Q: The target is phosphoglycerate mutase from Brevibacterium: MEIILVRHGESTANAGGVLAGRDDSVELTVTGRTQVREARDLIPELTGDSPAAVFSSPIRRCLMTADELMRPDGSVDASRADPQSAPAARTVLEELSEVHYGEWTGRRIRDLLKEPLWETVRSTPSRARFPGGESLAEVAVRSRAALESACEQAHERGAKAAILVSHGDVIKMMLAHALGMEVDSFQRIAVAPASVSRLVVGKTGSVPPMTVTMLGATARGRRAQARRPGGGR

The starting minibinder is: GYTAAENAEDLEKLREALQNIPPDGSLLLILIHHHVKNKKLADKFLDHLDDLNARGLSFDEIVDELDDYIDEKIAQ

This is the structural model for those sequences.
């Protein structure tokens, strides 16, 4: 089964340096919607005779991302059903939800960087529990369950691929799992807003059980990097 | 306290980290915090980043402005 992981586009909280968590009032920015439209170039499985099954976090910014991915022109009239331009049905998977950050929700990242818990999240995330929220160990477990559930449901529908729209840390946990990495190493993976990652889940008993074929790609990736002043000749 | 040479070394490491950064505003905050050990200097960078975000600049423009700000602080 081909699995395509999409982090939601830039949100108003990302632009403001705020940890949104499960705050459902947070929306995509205009830039975020543009990023998502461009990410379609990396996902040919969105169209054709046998399009991918689409799964999303229940959180609004992910639902907006899924809807934007599925719309050919990115029409702003997404609140109206139009059979010719309406997005295909997407399936909500609760396990794709953002980390429940508890008391950290809505705080500025620059303030959170000063908390002792930040060091735990950075260096030993398996020990991190957000007060009033969940632990990153629990997130690792449910992210694996989400991957399994999406594979099963896509297979039952006869789809050859599944697109999973989710959040940074959740996607990083799925990628770490696919790579055989321990939870405490998951921060080695970076995924930008609207980035696309790909993995292949083998049949039961396959070795390797999964293969990562794309990690954190963006449609307008830097094709040629301009060197900053002070580089070599 | 930190010396001017120690601050300049931190800022050159920050410059290197910015060269291939993915377009993720949260990562800018994290890199400033990680590389700039002098907390007063780091706070100046975070204040500057807040101002840049308020101006509605693109991600690439913000990175360029931070690079210029690195030059300014090294020169001090």
């Amino acid at each position: 089964m081909e699995i395509i992981l999409v982090r939601h586009g830039e949100s108003t909280a990302n632009a403001g340096g705020v940890l949104a968590g499960r705050d459902d009032s947070v929306e995509l920015t205009v830039t975020g919607r543009t990023q998502v439209r461009e990410a379609r170039d990396l996902i040919p499985e969105l169209t054709g005779d046998s399009p991918a099954a689409v799964f999303s976090s229940p959180i609004r910014r992910c639902l907006m991302t899924a809807d934007e991915l599925m719309r050919p022109d990115g029409s702003v009239d997404a609140s109206r059903a139009d059979p010719q331009s309406a997005p295909a049905a997407r399936t909500v998977l609760e396990e794709l939800s953002e980390v429940h950050y508890g008391e950290w929700t809505g705080r500025r990242i620059r303030d959170l960087l000063k908390e002792p818990l930040w060091e735990t999240v950075r260096s030993t995330p398996s020990r991190a529990r957000f007060p009033g929220g969940e632990s990153l160990a629990e997130v690792a477990v449910r992210s694996r369950a989400a991957l399994e559930s999406a594979c099963e449901q896509a297979h039952e529908r006869g789809a050859k691929a599944a697109i999973l729209v989710s959040h940074g840390d959740v996607i990083k946990m799925m990628l770490a799992h696919a790579l055989g990495m321990e939870v405490d190493s998951f921060q080695r993976i970076a995924v930008a807003p609207a980035s696309v990652s790909r993995l292949v889940v083998g049949k039961t008993g396959s070795v390797p059980p999964m293969t990562v074929t794309m990690l954190g790609a963006t449609a307008r990736g830097r094709r040629a990097q301009a060197r900053r002043p002070g580089g070599g000749r | 306290g930190y010396t001017a040479a120690e601050n300049a070394e931190d800022l050159e490491k920050l410059r290197e980290a910015l060269q291939n950064i993915p377009p993720d505003g949260s990562l800018l905050l994290i890199l400033i915090h990680h590389h700039v050990k002098n907390k007063k200097l780091a706070d100046k960078f975070l204040d500057h980043l807040d101002d840049l975000n308020a101006r509605g600049l693109s991600f690439d423009e913000i990175v360029d402005e931070l690079d210029d700000y690195i030059d300014e602080k090294i020169a001090q």

A: Every structure here, and every gain, loss or lack of change in binding, is computed rather than measured.

Q: The binder's Phe59, in helix 4, only grazes the target's Arg222. Is the variant with tryptophan in place of Phe59 worth pursuing for binding?

A: Not for binding, which is predicted to be unchanged. The larger ring finds no lasting contact, and the binder shifts, taking its Pro23 off the target's Ala192. The starting design remains the parent.

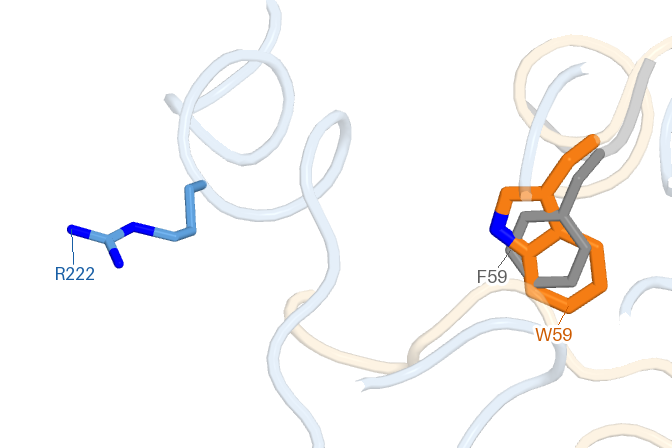
Tryptophan in place of Phe59 is shown near target Arg222, with the old side chain gray, the new one orange and the target's residues blue. Here and below, any dashes link polar atoms that lie close in one sampled model; the text goes by what most predictions agree on, which may be fewer bonds.

Q: Asp47, in binder helix 3, forms a salt bridge with the target's Arg110. Explain whether glutamate in place of Asp47 gains or loses affinity compared with the parent.

A: It loses a great deal of predicted affinity and is dropped. The binder can no longer be placed reliably on the target. Since the charge is the same, the extra methylene probably puts the carboxylate where it fits poorly.

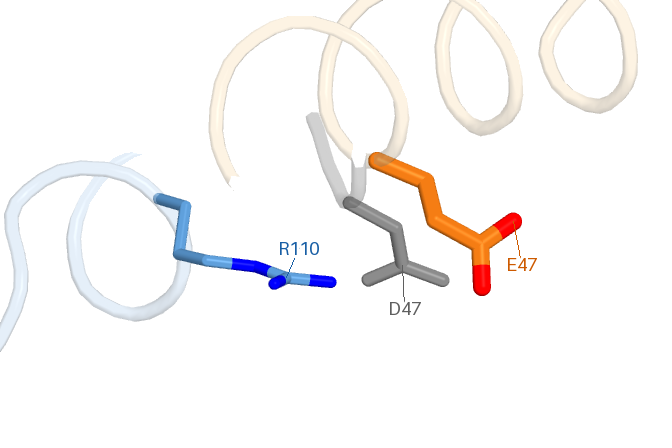
Glutamate in place of Asp47 is shown with target Arg110.

Q: Gly25, in binder helix 2, has no regular contact with the target. Does lysine in place of Gly25 improve complementarity at the interface?

A: Yes, modelled binding improves, and this variant becomes the parent. Lys25 lies against the target's Glu10 and forms a salt bridge with it, while a shift in pose brings binder Pro22 onto target Ala190. The charge pair may help, but so may replacing a flexible glycine in a helix.

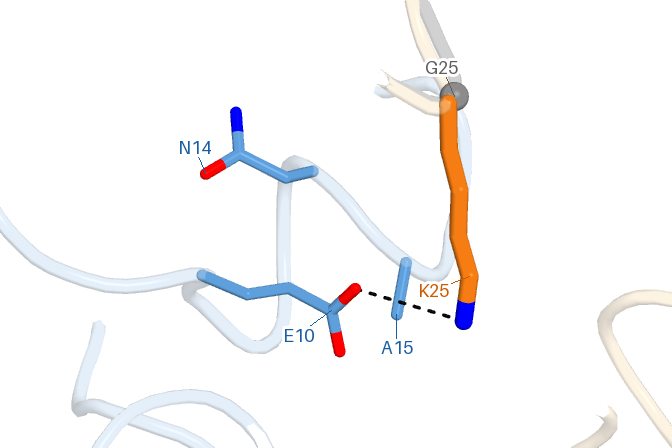
Lysine in place of Gly25 is shown with target Glu10, Asn14 and Ala15.

Q: What is the net effect of alanine in place of Lys25, the binder residue now paired with the target's Glu10?

A: No net effect is predicted, and the parent keeps lysine. Alanine merely brushes target Asn14. The salt bridge goes, as do the contacts of binder Pro22 with target Ala190 and binder Leu29 with target Arg110. That alanine does about as well suggests the earlier gain owes more to replacing glycine than to pairing charges.

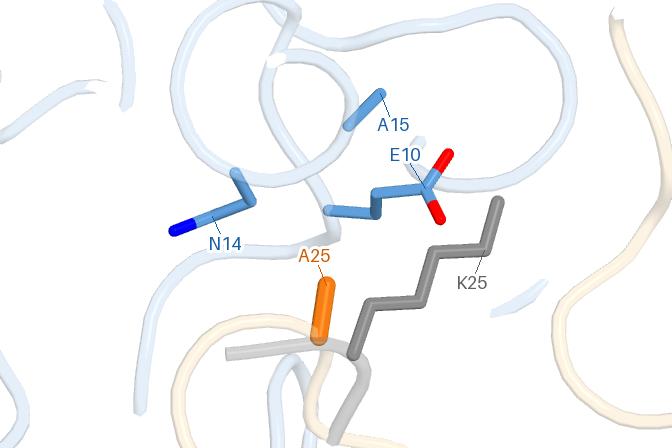
Alanine in place of Lys25 is shown with target Glu10, Asn14 and Ala15.

Q: Leu46, in binder helix 3, rests against the target's Arg110. What is the expected affinity change with glutamine in place of Leu46?

A: A large predicted decrease, so glutamine is not kept. No dependable bound arrangement emerges. Leucine probably covers the hydrocarbon stretch of the arginine side chain, a job that a polar amide would do poorly.

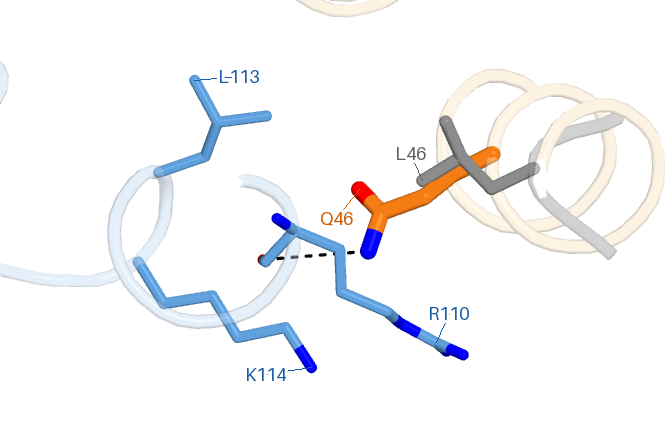
Glutamine in place of Leu46 is shown with target Arg110, Leu113 and Lys114.

Q: Any binding penalty from phenylalanine in place of Leu46, at that same contact with the target's Arg110?

A: None; it's a large predicted bonus, and this variant is the new parent. Phe46 still lies against target Arg110. The pose shifts, parting binder Pro22 from target Ala190 and binder Leu29 from target Arg110. A broad aromatic face may suit arginine better than leucine does, offering both nonpolar surface and a possible cation–π attraction.

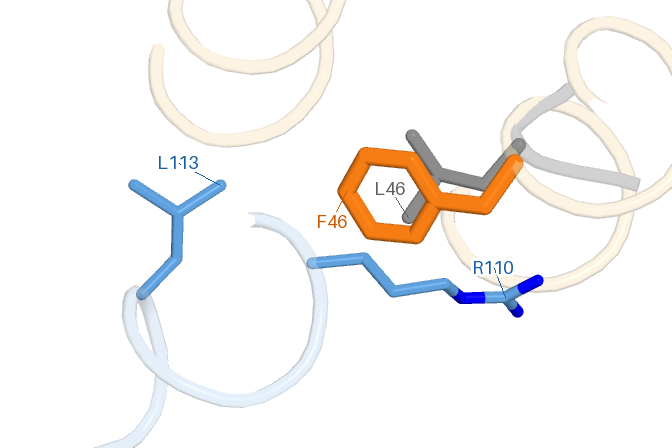
Phenylalanine in place of Leu46 is shown with target Arg110 and Leu113.

Q: Ile21 sits in a binder loop without any consistent target contact. Is alanine in place of Ile21 worth pursuing?

A: Not for binding; the prediction is about the same, and isoleucine stays. Alanine just reaches target Arg220. The binder moves, setting its Lys25 against target Ala15 and its Leu29 against target Gly17, but these added contacts bring no evident benefit.

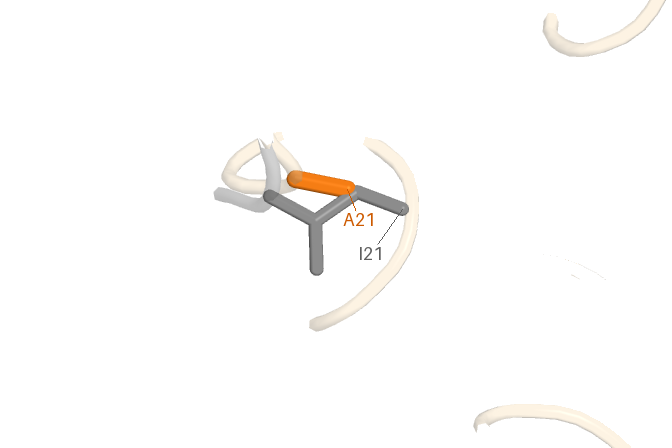
Alanine in place of Ile21 is shown, with no target residue close enough to draw.

Q: Tyr69, in binder helix 4, also lacks a stable contact with the target. Does phenylalanine in place of Tyr69 gain or lose affinity?

A: Neither; computed affinity is conserved, and the parent stands. Phenylalanine does not engage the target either, although a salt bridge appears between binder Asp64 and target Arg223. The tyrosine hydroxyl seems dispensable.

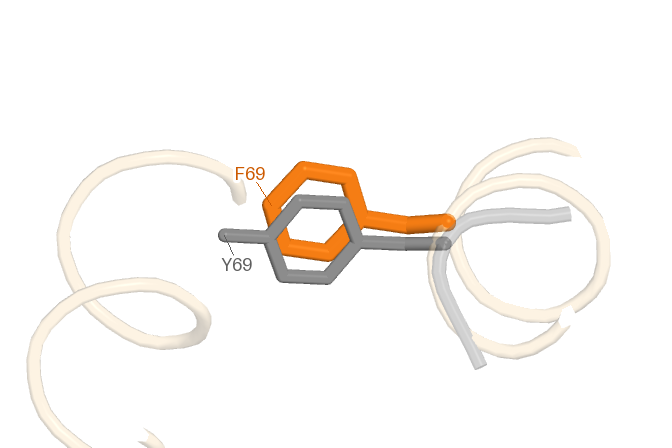
Phenylalanine in place of Tyr69 is shown, with no target residue in drawing range.

Q: In the present parent, Phe59 has no persistent target contact. Does tyrosine in place of Phe59 improve the fit?

A: No, predicted binding is unchanged, so phenylalanine remains. Tyrosine skims target Arg220, and binder Pro22 regains target Ala190. With tryptophan also neutral, this position appears too peripheral for the choice of aromatic ring to matter.

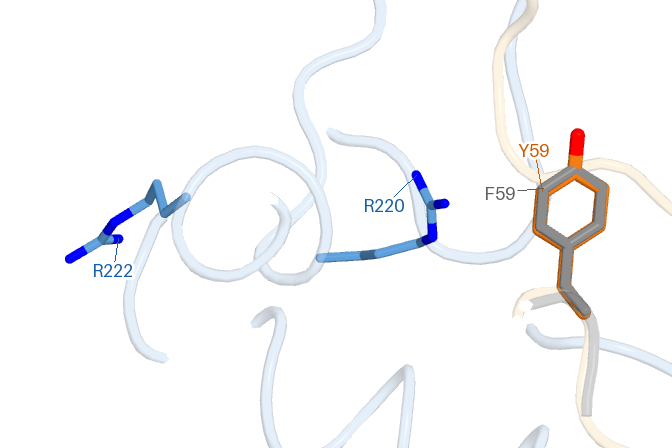
Tyrosine in place of Phe59 is shown with target Arg220 and Arg222.

Q: Arg15, in binder helix 1, makes no sustained contact with the target. What is the net effect on binding of serine in place of Arg15?

A: A large net loss is predicted, and arginine is retained. The variant has no trustworthy pose, and the contacts do not explain why. Arginine might support the binder's own fold, since serine is a poorer helix former, but that is conjecture.

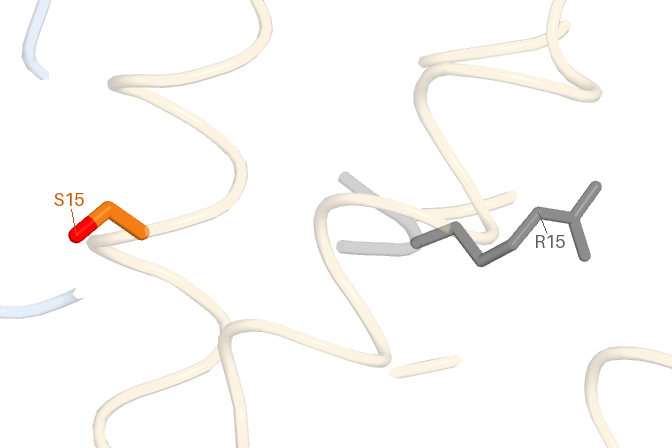
Serine in place of Arg15 is shown with the old binder laid onto the new pose and no target residue near enough to draw.

Q: Leu29, in binder helix 2, leans on the target's Ile109. What affinity change is expected from tyrosine in place of Leu29?

A: An increase is expected, and this variant takes over as parent. Tyr29 keeps the contact with target Ile109 and extends to target Gly17 and Arg110. The longer, flat side chain probably fills the space between the target's loop and helix more completely.

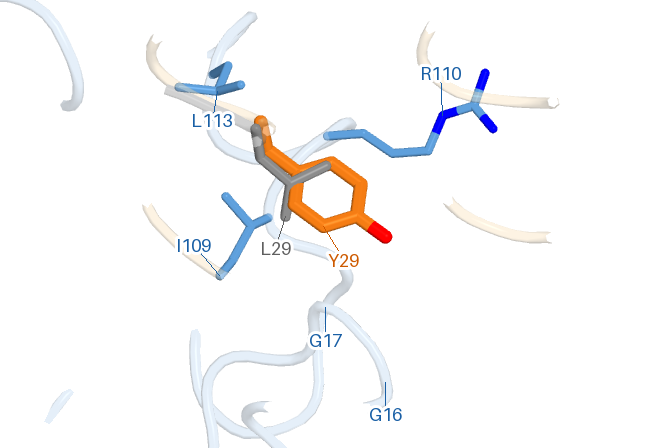
Tyrosine in place of Leu29 is shown with target Gly16, Gly17, Ile109, Arg110 and Leu113.

Q: His34, further along binder helix 2, has no settled partner on the target. Any binding penalty from glutamate in place of His34?

A: None is predicted, and no bonus either, so histidine stays. Glutamate makes only glancing contact with target Arg122. Opposite charges that come near each other without forming a salt bridge apparently add little here.

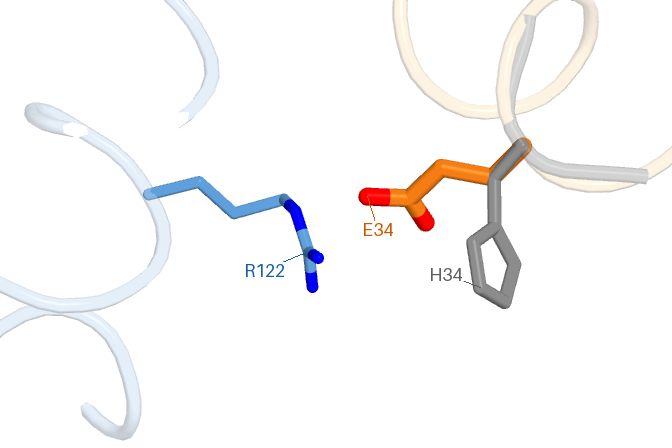
Glutamate in place of His34 is shown with target Arg122.

Q: The parent's Asp47 still forms its salt bridge with target Arg110. Is the variant with isoleucine in place of Asp47 worth pursuing?

A: No, it is predicted to bind far worse and is set aside. Isoleucine hardly meets target Arg110, and the parent's salt bridge from Asp43 to that arginine disappears too. Taken with the glutamate result, this suggests the position needs both the charge and the short reach of aspartate.

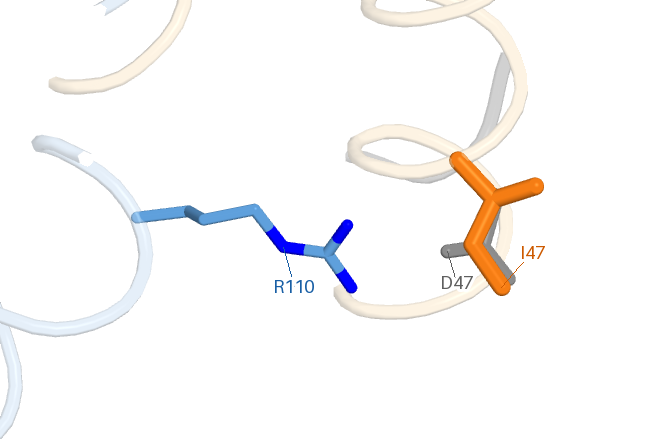
Isoleucine in place of Asp47 is shown with target Arg110.

Q: Lys44 is also in binder helix 3 but holds no regular contact with the target. Explain whether glutamate in place of Lys44 gains or loses affinity.

A: Neither; modelled affinity holds level, and lysine is kept. Glutamate likewise finds no partner on the target. Negative charge on this helix seems useful only where it meets a basic target residue directly.

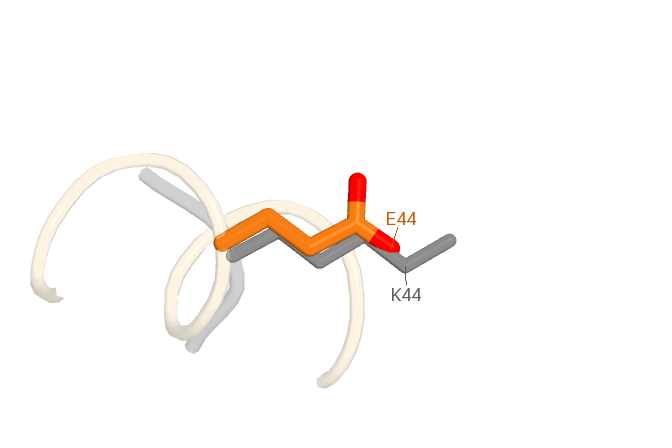
Glutamate in place of Lys44 is shown, with no target residue nearby to draw.

Q: Pro23, in a binder loop, sits against the target's Ala192. Does glutamate in place of Pro23 improve complementarity?

A: No, computed binding is about the same, and proline stays. Glutamate instead lies along target Arg220 and forms a salt bridge with it. The new charge pair may simply offset the lost nonpolar contact and loop stiffness.

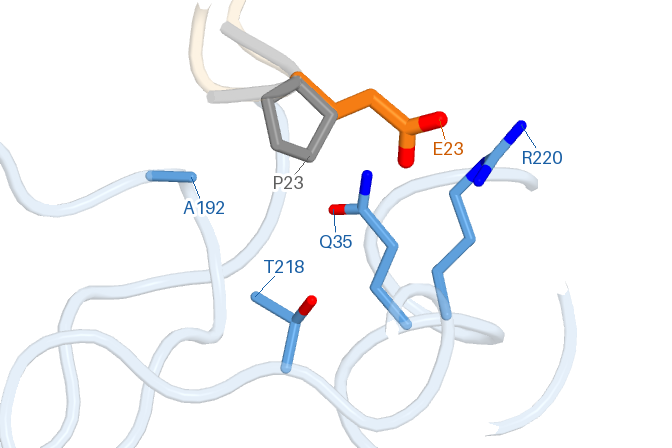
Glutamate in place of Pro23 is shown with target Gln35, Ala192, Thr218 and Arg220.

Q: Which design comes out best overall?

A: The one with lysine in place of Gly25, tyrosine in place of Leu29 and phenylalanine in place of Leu46: GYTAAENAEDLEKLREALQNIPPDKSLLYILIHHHVKNKKLADKFFDHLDDLNARGLSFDEIVDELDDYIDEKIAQ

It is predicted to bind far better than the starting design, and its interface is modelled with confidence.

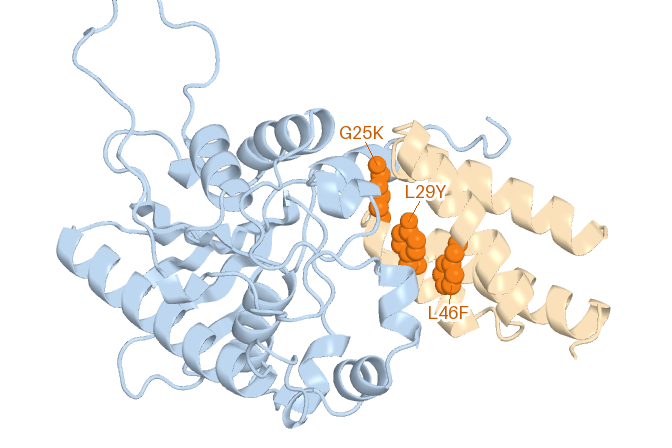
The whole final complex is shown with the target pale blue, the binder pale orange and the side chains that differ from the start as orange spheres.

Q: What does this target want from a binder?

A: Above all, the predictions favor surrounding the target's Arg110 with acids and aromatic rings. Binder Asp43, Asp47 and Asp50 form salt bridges with it, and Asp43 also pairs with target Lys114. Binder Phe46 and Tyr29 both lie against that arginine, the first also reaching target Leu113 and the second target Gly17 and Ile109. At binder position 25, lysine is favored over glycine, though alanine serves about as well.

Around this core, binder Ile30 meets target Trp118, binder His33 meets target Leu113, and binder Asn53 meets target Ala15. The binder's Asp24 and Asp60 pair with the target's Arg7 and Arg227, respectively. No variant tests those positions, while binder position 23 accepts either proline or glutamate.

The predictions argue against lengthening or removing the acid at binder position 47, putting a polar amide at 46, or swapping binder Arg15 for serine, even though it lies outside the interface. The substitutions tried at binder positions 21, 34, 44, 59 and 69 are tolerated but offer no expected gain.